# An antibody Fv against a Rhizobium DUF982 protein

On this DUF982 domain-containing protein from Rhizobium, the binder covers a patch where loops meet helices. The loops offer proline, valine and phenylalanine, while the helices present serines, small nonpolar side chains and a neighbouring glutamate and arginine.

Target sequence: MFSTGDWTFGLEIWLPGIPNPIDIRGTDEASALLAEKWPVTFGSAFERALSTCAAVLDGTMPPDSAKRALIDAAEAVGIPWMDRVYHVPSRSDVAARSSSINYSH

Starting Fv: VH: QVQLVQSGAEVKKPGASVKVSCKAFGYTFTDNGMHWVRQAPGQGLEWVGWINIESGNTNYAQKFQGRVTMTRDTSISTAYMELSRLRSDDTAVYYCARGDYSDTYADIWGQGTMVTVSS VL: DIQMTQSPSSVSASVGDRVTIACRASESVNTLLNWYQQRPGKAPQLLIYAASKLGSGVPSRFSGSGSGTDFTLTINSLQPEDFATYYCQQGLTPPLTFGGGTKLEIK

Predicted complex (target, then binder):
């Protein structure tokens, strides 16, 4: 049984018309974002993100699967995102915060 | 090369049905949804509906709800649109059009299929 | 349904002219507004997506602008191949409605 909880790293997402980024730490928050604030309400990437969140919340997929699906949905409509890493001073944590990698299209 | 190739022109009587096919080439068919758009002679573009190729989920414009069915066969990379209970005002060119990854716009269009409905 | 209104319905222009076509949505579509070109007897082709982004292979003389409800397609230095009909289309919510079209004709 998979955890339904937090992802390995959180996300910051910049929705159209909202000046501050939205901080998302897990699948519950991702599901709510898609249902309540997503700029489109249809499409292949959107529907896959919803179905993946549901599967993670049912315990049939790992939590990072929902994170990947949300990122795919964001990229499909040109929504900027970046990883949110906890402040832990290590070389791997510093390298993981490279924002130029996160905006590849 | 990415391409959509549609079935040939059809002439139908009122009350009949038509099924137009759209075969995809040059990309992974299940990555993108498929829109169907029609254009009556001398008129503008009208969205008929869309199908999620991966799941088979559909969304139809309300005026076609109950008369249109969109399907696909992923084994042959082909999408279908069937329109039933045809009337003379269904006379149009019917296009399939590949959605972008979001399906918010169509980046590749088929050549169109003329459907003529006359008594 | 979101209604899309284009103006003008037709325009006559000469090669080298700058042409502007307007599109208005009945409610906000954010930046999910696309433009298509249709040459006579041909299928439509994508020109602009997301209000301002050029489709693949589209010449830089085409540009799009706007957000919310008011959008513009601009063609700088009109070329002979640009004489066609242009459609806007909103991508926010089904049905993905089109404008009525603008026919661009040679003067």
């Amino acid at each position: 049984m998979f955890s339904t909880g937090d992802w390995t790293f959180g996300l910051e997402i910049w929705l159209p018309g909202i000046p501050n980024p939205i901080d998302i730490r897990g699948t519950d928050e991702a599901s709510a974002l898609l249902a309540e604030k997503w700029p489109v309400t249809f499409g292949s990437a959107f529907e896959r993100a919803l179905s993946t969140c549901a599967a993670v919340l049912d315990g049939t997929m790992p939590p990072d699967s929902a994170k990947r699906a949300l990122i795919d949905a964001a990229e499909a409509v040109g929504i900027p995102w970046m990883d949110r890493v906890y402040h832990v001073p290590s070389r791997s944590d510093v390298a993981a915060r490279s924002s130029s990698i996160n905006y590849s299209h | 090369q990415v391409q959509l190739v549609q079935s040939g022109a059809e002439v139908k009587k009122p009350g009949a049905s038509v099924k137009v096919s759209c075969k995809a080439f040059g990309y992974t068919f299940t990555d993108n949804g498929m829109h169907w758009v029609r254009q009556a002679p001398g008129q503008g573009l009208e969205w008929v509906g869309w199908i999620n190729i991966e799941s088979g989920n559909t969304n139809y414009a309300q005026k076609f709800q109950g008369r249109v069915t969109m399907t696909r066969d992923t084994s042959i990379s082909t999408a279908y649109m069937e329109l039933s209970r045809l009337r003379s005002d269904d006379t149009a060119v019917y296009y399939c059009a590949r959605g972008d990854y979001s399906d918010t716009y169509a980046d590749i269009w088929g050549q169109g299929t003329m459907v003529t409905v006359s008594s | 349904d979101i209604q899309m209104t284009q103006s003008p319905s037709s325009v006559s222009a000469s090669v080298g002219d700058r042409v502007t076509i307007a599109c208005r949505a009945s409610e906000s579509v954010n930046t999910l507004l696309n433009w298509y070109q249709q040459r006579p007897g041909k299928a439509p082709q994508l020109l602009i997506y997301a209000a301002s982004k050029l489709g693949s292979g589209v010449p830089s003389r085409f540009s799009g602008s706007g957000s919310g409800t008011d959008f513009t397609l601009t063609i700088n230095s009109l070329q002979p191949e640009d004489f066609a009909t242009y459609y806007c289309q909103q991508g926010l919510t089904p049905p993905l409605t089109f404008g009525g079209g603008t026919k661009l004709e040679i003067k």

All structures and binding outcomes here are computed, and none has been checked by experiment. Binder residues are labelled heavy or light and numbered sequentially along each chain, not by an antibody scheme. Each design is made from, and compared with, the best design so far.

## Heavy p.Trp50His

Heavy Trp50, in CDR-H2, lies against target Gly43 and Glu47. Histidine here is strongly disfavored by the calculation. No reliable pose emerges, perhaps because the smaller, more polar ring cannot cover the same surface.

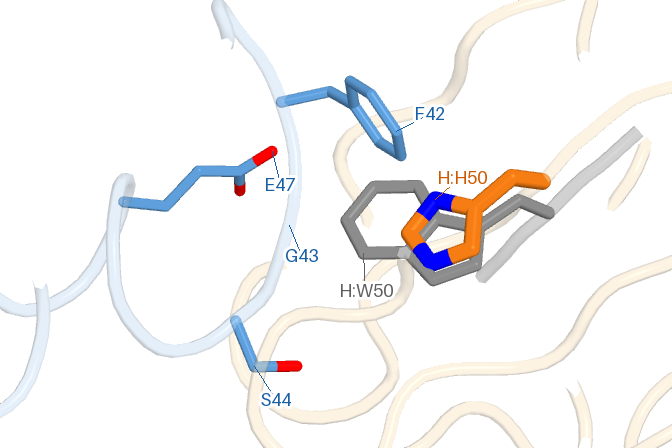
Heavy p.Trp50His, with the old side chain gray, the new one orange and target residues, including Gly43 and Glu47, blue. Only one of the repeated predictions is pictured each time, with dashes for its possible hydrogen bonds; the description keeps to bonds found in a majority of the models.

## Light p.Pro94Phe and p.Leu96Ile

Light Pro94 and Leu96, in CDR-L3, both touch target Phe42. Replacing them with phenylalanine and isoleucine gives a far poorer predicted binder. The Fv cannot be placed with confidence. Either the added bulk or the altered branching could spoil the fit.

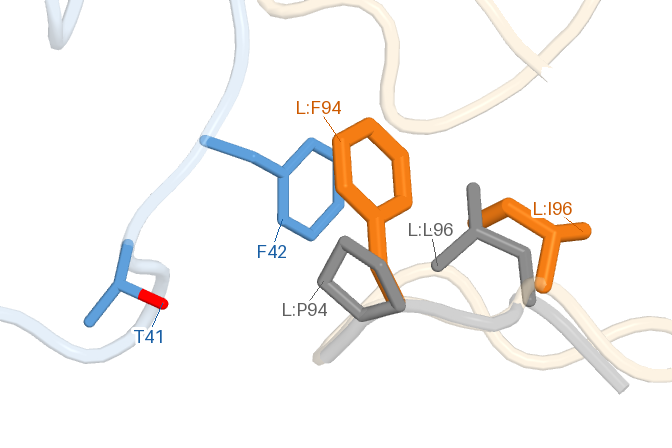
Light p.Pro94Phe and p.Leu96Ile beside target Thr41 and Phe42.

## Heavy p.Asn52Lys and light p.Leu96Phe

Heavy Asn52 hydrogen-bonds to target Glu47, and light Leu96 meets target Phe42. The calculation strongly disfavors this pair of mutations and finds no dependable pose. Although lysine complements glutamate in charge, either larger side chain may lack room.

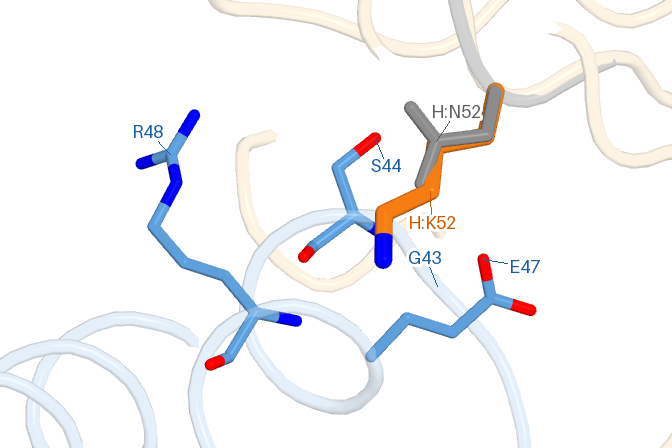
Heavy p.Asn52Lys, laid onto the earlier pose near target Ser44 and Glu47.

## Light p.Pro94Leu

Light Pro94, which rests on target Phe42, now changes alone, to leucine. The result is a better predicted binder and becomes the best design so far. Leucine keeps the contact, heavy Thr104 gains packing against target Val40 and Phe42, and heavy Tyr101 gains a backbone-to-backbone hydrogen bond with target Ala45. A flexible aliphatic side chain may let both CDR3 loops settle more closely.

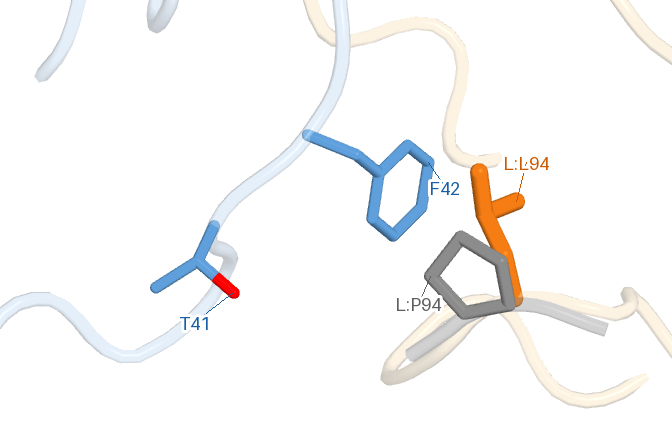
Light p.Pro94Leu beside target Thr41 and Phe42.

## Heavy p.Asp103Gly

Heavy Asp103, in CDR-H3, sits against target Gly43 and hydrogen-bonds to both the backbone and side chain of target Ser44. With glycine, the design is a much poorer predicted binder and has no trustworthy pose. Removing the carboxylate probably removes an anchor, and glycine may also loosen the loop.

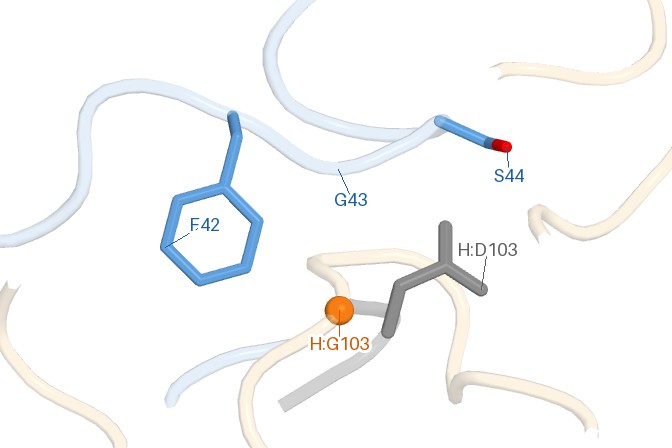
Heavy p.Asp103Gly near target Gly43 and Ser44.

## Heavy p.Tyr101Phe

Heavy Tyr101 touches target Ala76 and shares a backbone hydrogen bond with target Ala45. Phenylalanine leaves predicted binding about the same and is not carried forward. The backbone bond survives while the packing goes, suggesting that neither that packing nor the hydroxyl matters much.

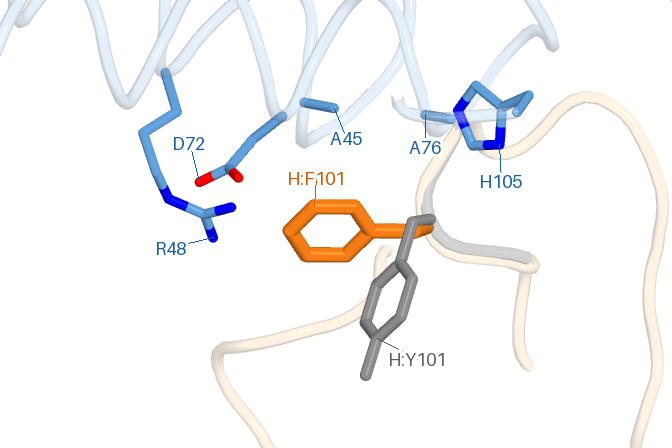
Heavy p.Tyr101Phe among target Ala45, Arg48, Asp72 and Ala76.

## Light p.Gly91Leu

Light Gly91 only grazes target Val40 and Phe42. The calculation heavily disfavors leucine in its place. The new side chain makes no closer contact, and the contacts that heavy Thr104 and Tyr101 had gained disappear. Heavy Asn52 picks up packing against target Glu47, as does light Asn30 against target Pro16. The added bulk seems to displace neighbouring loops.

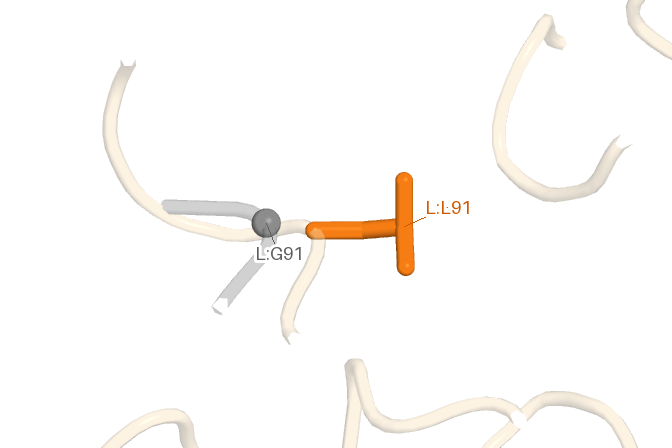
Light p.Gly91Leu, with no target residue near enough to be drawn.

## Heavy p.Asn57Asp and p.Asp103Gly

Heavy Asn57 hydrogen-bonds to target Glu47, and heavy Asp103 to target Ser44. Mutating both yields a far poorer predicted binder whose placement is uncertain. Aspartate might repel the target glutamate, but the glycine mutation alone already causes a large loss, so the two effects cannot be separated.

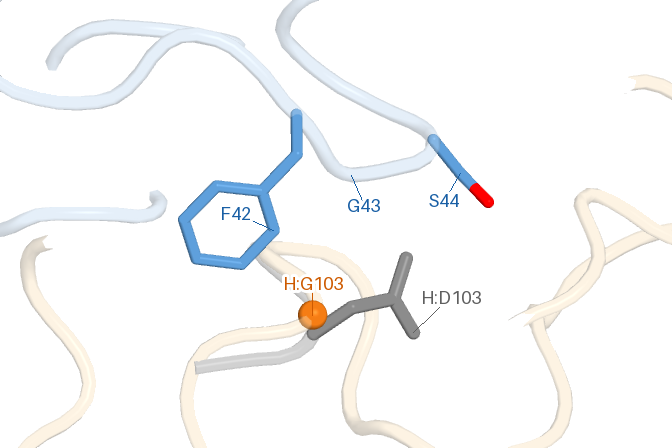
Heavy p.Asp103Gly in the double mutant, near target Gly43 and Ser44.

## Heavy p.Glu54Asp

Heavy Glu54 forms a salt bridge with target Arg48. The calculation is essentially indifferent to aspartate, and glutamate stays. The shorter acid keeps the bridge, so this site appears to tolerate either length.

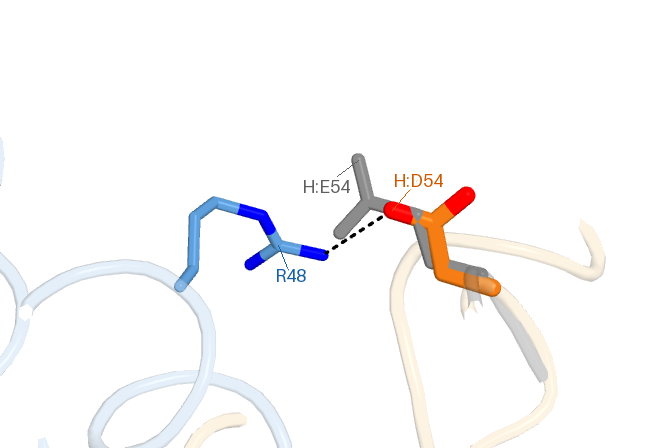
Heavy p.Glu54Asp beside target Arg48.

## Heavy p.Asp103Lys

Lysine reverses the charge of heavy Asp103, the hydrogen-bond partner of target Ser44. This design is strongly disfavored by the calculation, and no convincing complex forms. The likely reason is that lysine is much longer and cannot accept hydrogen bonds.

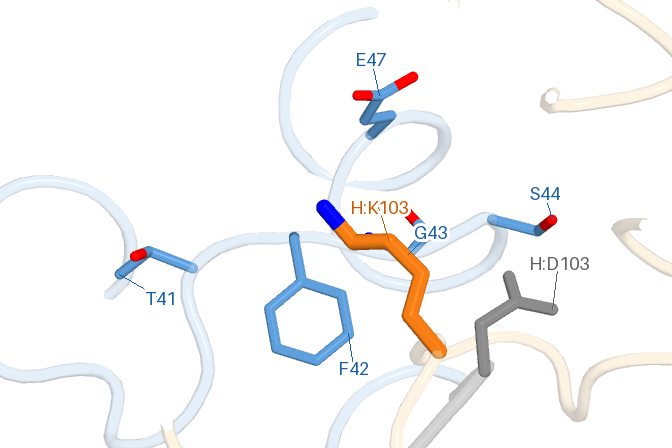
Heavy p.Asp103Lys, laid onto the earlier pose near target Gly43, Ser44 and Glu47.

## Heavy p.Tyr101Lys and light p.Asn30Ile

Heavy Tyr101 contacts target Ala45 and Ala76, while light Asn30, in CDR-L1, just brushes target Pro39. The calculation favors the double mutant, and both mutations are carried forward. Lysine retains only the backbone bond to target Ala45, and isoleucine packs against target Pro16. That new nonpolar contact is a plausible source of the gain, though neither mutation is tested alone.

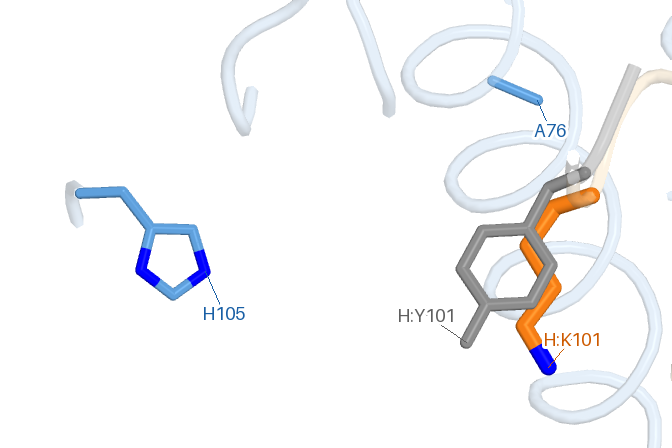
Heavy p.Tyr101Lys with target Ala76 and His105.

## Heavy p.Asp103Asn

Asparagine keeps the shape of heavy Asp103, which meets target Gly43 and Ser44, but removes its charge. Predicted binding is far poorer, with no well-defined pose. Taken with glycine and lysine, this suggests a need for the carboxylate itself, a group well suited to accepting hydrogen bonds at the start of a helix.

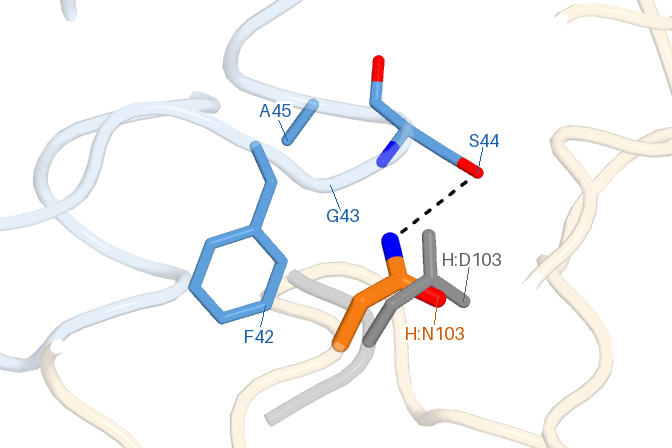
Heavy p.Asp103Asn near target Gly43, Ser44 and Ala45.

## Heavy p.Ser102Trp

Heavy Ser102 lies against target Ala76 and hydrogen-bonds to its backbone. Tryptophan makes a much poorer predicted binder. Its ring reaches target Ala45, Phe46, Ala73 and Ala76, but the hydrogen bond is gone and heavy Thr104 loses target Val40 and Phe42. New packing, here and elsewhere, apparently cannot make up for disturbing CDR-H3.

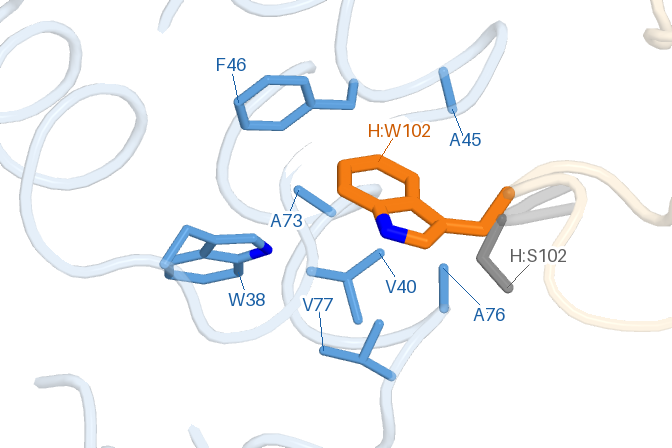
Heavy p.Ser102Trp among target Ala45, Phe46, Ala73 and Ala76.

## Heavy p.Ser55Tyr

Heavy Ser55, in CDR-H2, scarcely reaches target Glu47. Tyrosine is favored by the calculation and joins the best design so far. It spreads over target Glu47, Arg48 and Ser51, and the backbone of heavy Thr30 gains a hydrogen bond to that arginine, although light Leu96 eases off target Phe42. The ring probably helps by covering helix surface beyond serine's reach.

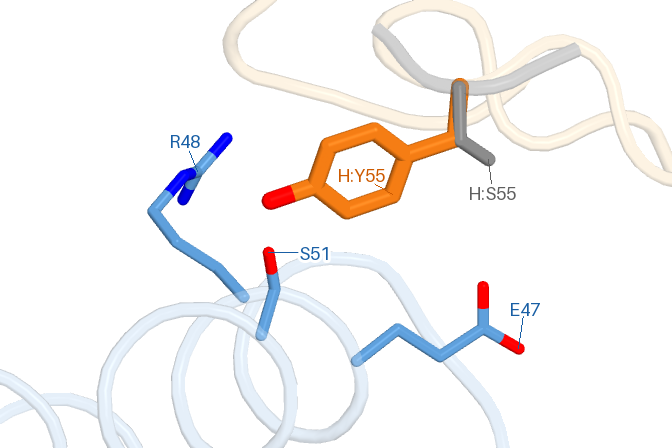
Heavy p.Ser55Tyr with target Glu47, Arg48 and Ser51.

## Light p.Ile30Asn and p.Leu96Pro

Light Ile30 rests on target Pro16, and light Leu96 now only skims target Phe42. With asparagine and proline, the design is a far poorer predicted binder. Neither new residue holds a steady target contact, and heavy Thr30 loses its hydrogen bond. Lost packing, a proline-induced change in CDR-L3, or both could be responsible.

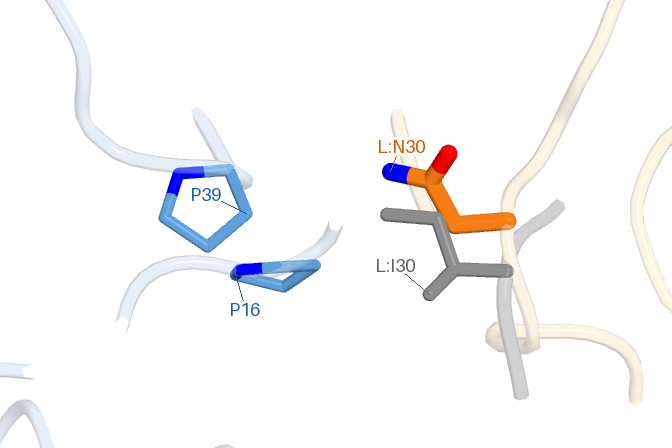
Light p.Ile30Asn with target Pro16 and Pro39.

## Heavy p.Tyr55Asp and p.Lys101Val

Heavy Tyr55 covers target Glu47, Arg48 and Ser51, and heavy Lys101 bonds through its backbone to target Ala45. The calculation strongly disfavors the combined mutations. Valine keeps that bond and adds packing against target Ala76, and light Leu92 and Leu96 regain contacts. However, aspartate puts negative charge beside target Glu47, and the heavy Thr30 bond disappears. Repulsion and loss of the ring seem the likelier causes, though valine's part is not isolated.

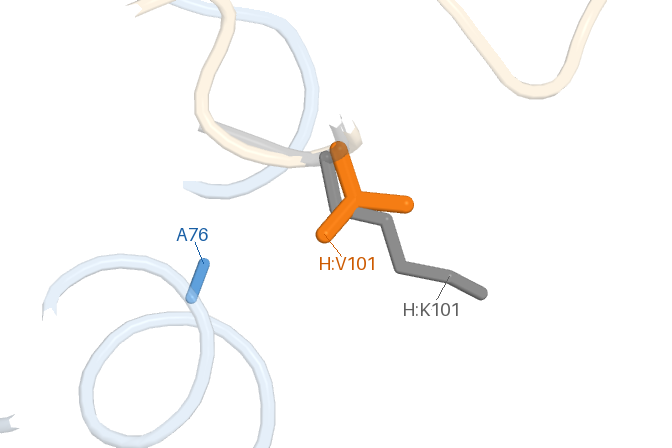
Heavy p.Lys101Val beside target Ala76.

## The resulting Fv

The best design overall combines light p.Pro94Leu and p.Asn30Ile with heavy p.Tyr101Lys and p.Ser55Tyr. It is a far better predicted binder than the starting Fv, and its interface is modelled with confidence.

Final Fv: VH: QVQLVQSGAEVKKPGASVKVSCKAFGYTFTDNGMHWVRQAPGQGLEWVGWINIEYGNTNYAQKFQGRVTMTRDTSISTAYMELSRLRSDDTAVYYCARGDKSDTYADIWGQGTMVTVSS VL: DIQMTQSPSSVSASVGDRVTIACRASESVITLLNWYQQRPGKAPQLLIYAASKLGSGVPSRFSGSGSGTDFTLTINSLQPEDFATYYCQQGLTLPLTFGGGTKLEIK

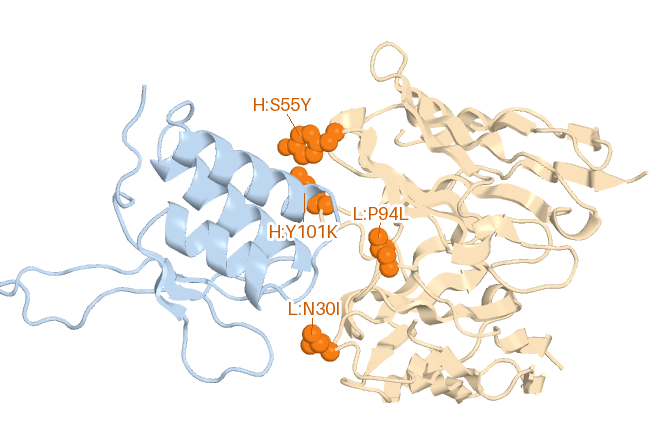
The whole final complex, with the target pale blue, the binder pale orange and side chains that differ from the start as orange spheres.

## What the predictions favor

At the centre, the predictions favor aspartate at heavy 103, hydrogen-bonded to target Ser44, and tryptophan at heavy 50 over target Gly43. Small neighbours complete this region: heavy Ser102 bonds to the backbone of target Ala76, and heavy Thr104 meets target Val40 and Phe42. Heavy 101 bonds through its backbone and appears to accept varied side chains.

Along the target's Glu47 and Arg48, the favored arrangement has neutral hydrogen-bond partners at heavy 52 and 57, an acid of either length at heavy 54, and tyrosine at heavy 55. On the target's loops it has aliphatic side chains: light Leu94 against Phe42 and, less certainly, light Ile30 against Pro16.

The predictions argue against removing the heavy 103 carboxylate, shrinking heavy 50 to histidine, and adding bulk at light 91 or heavy 102. An acid at heavy 55 and replacements of light Leu96 are also suspect, though these appear only alongside other mutations. Added contact is favored where it leaves the central hydrogen bonds and CDR-H3 packing intact.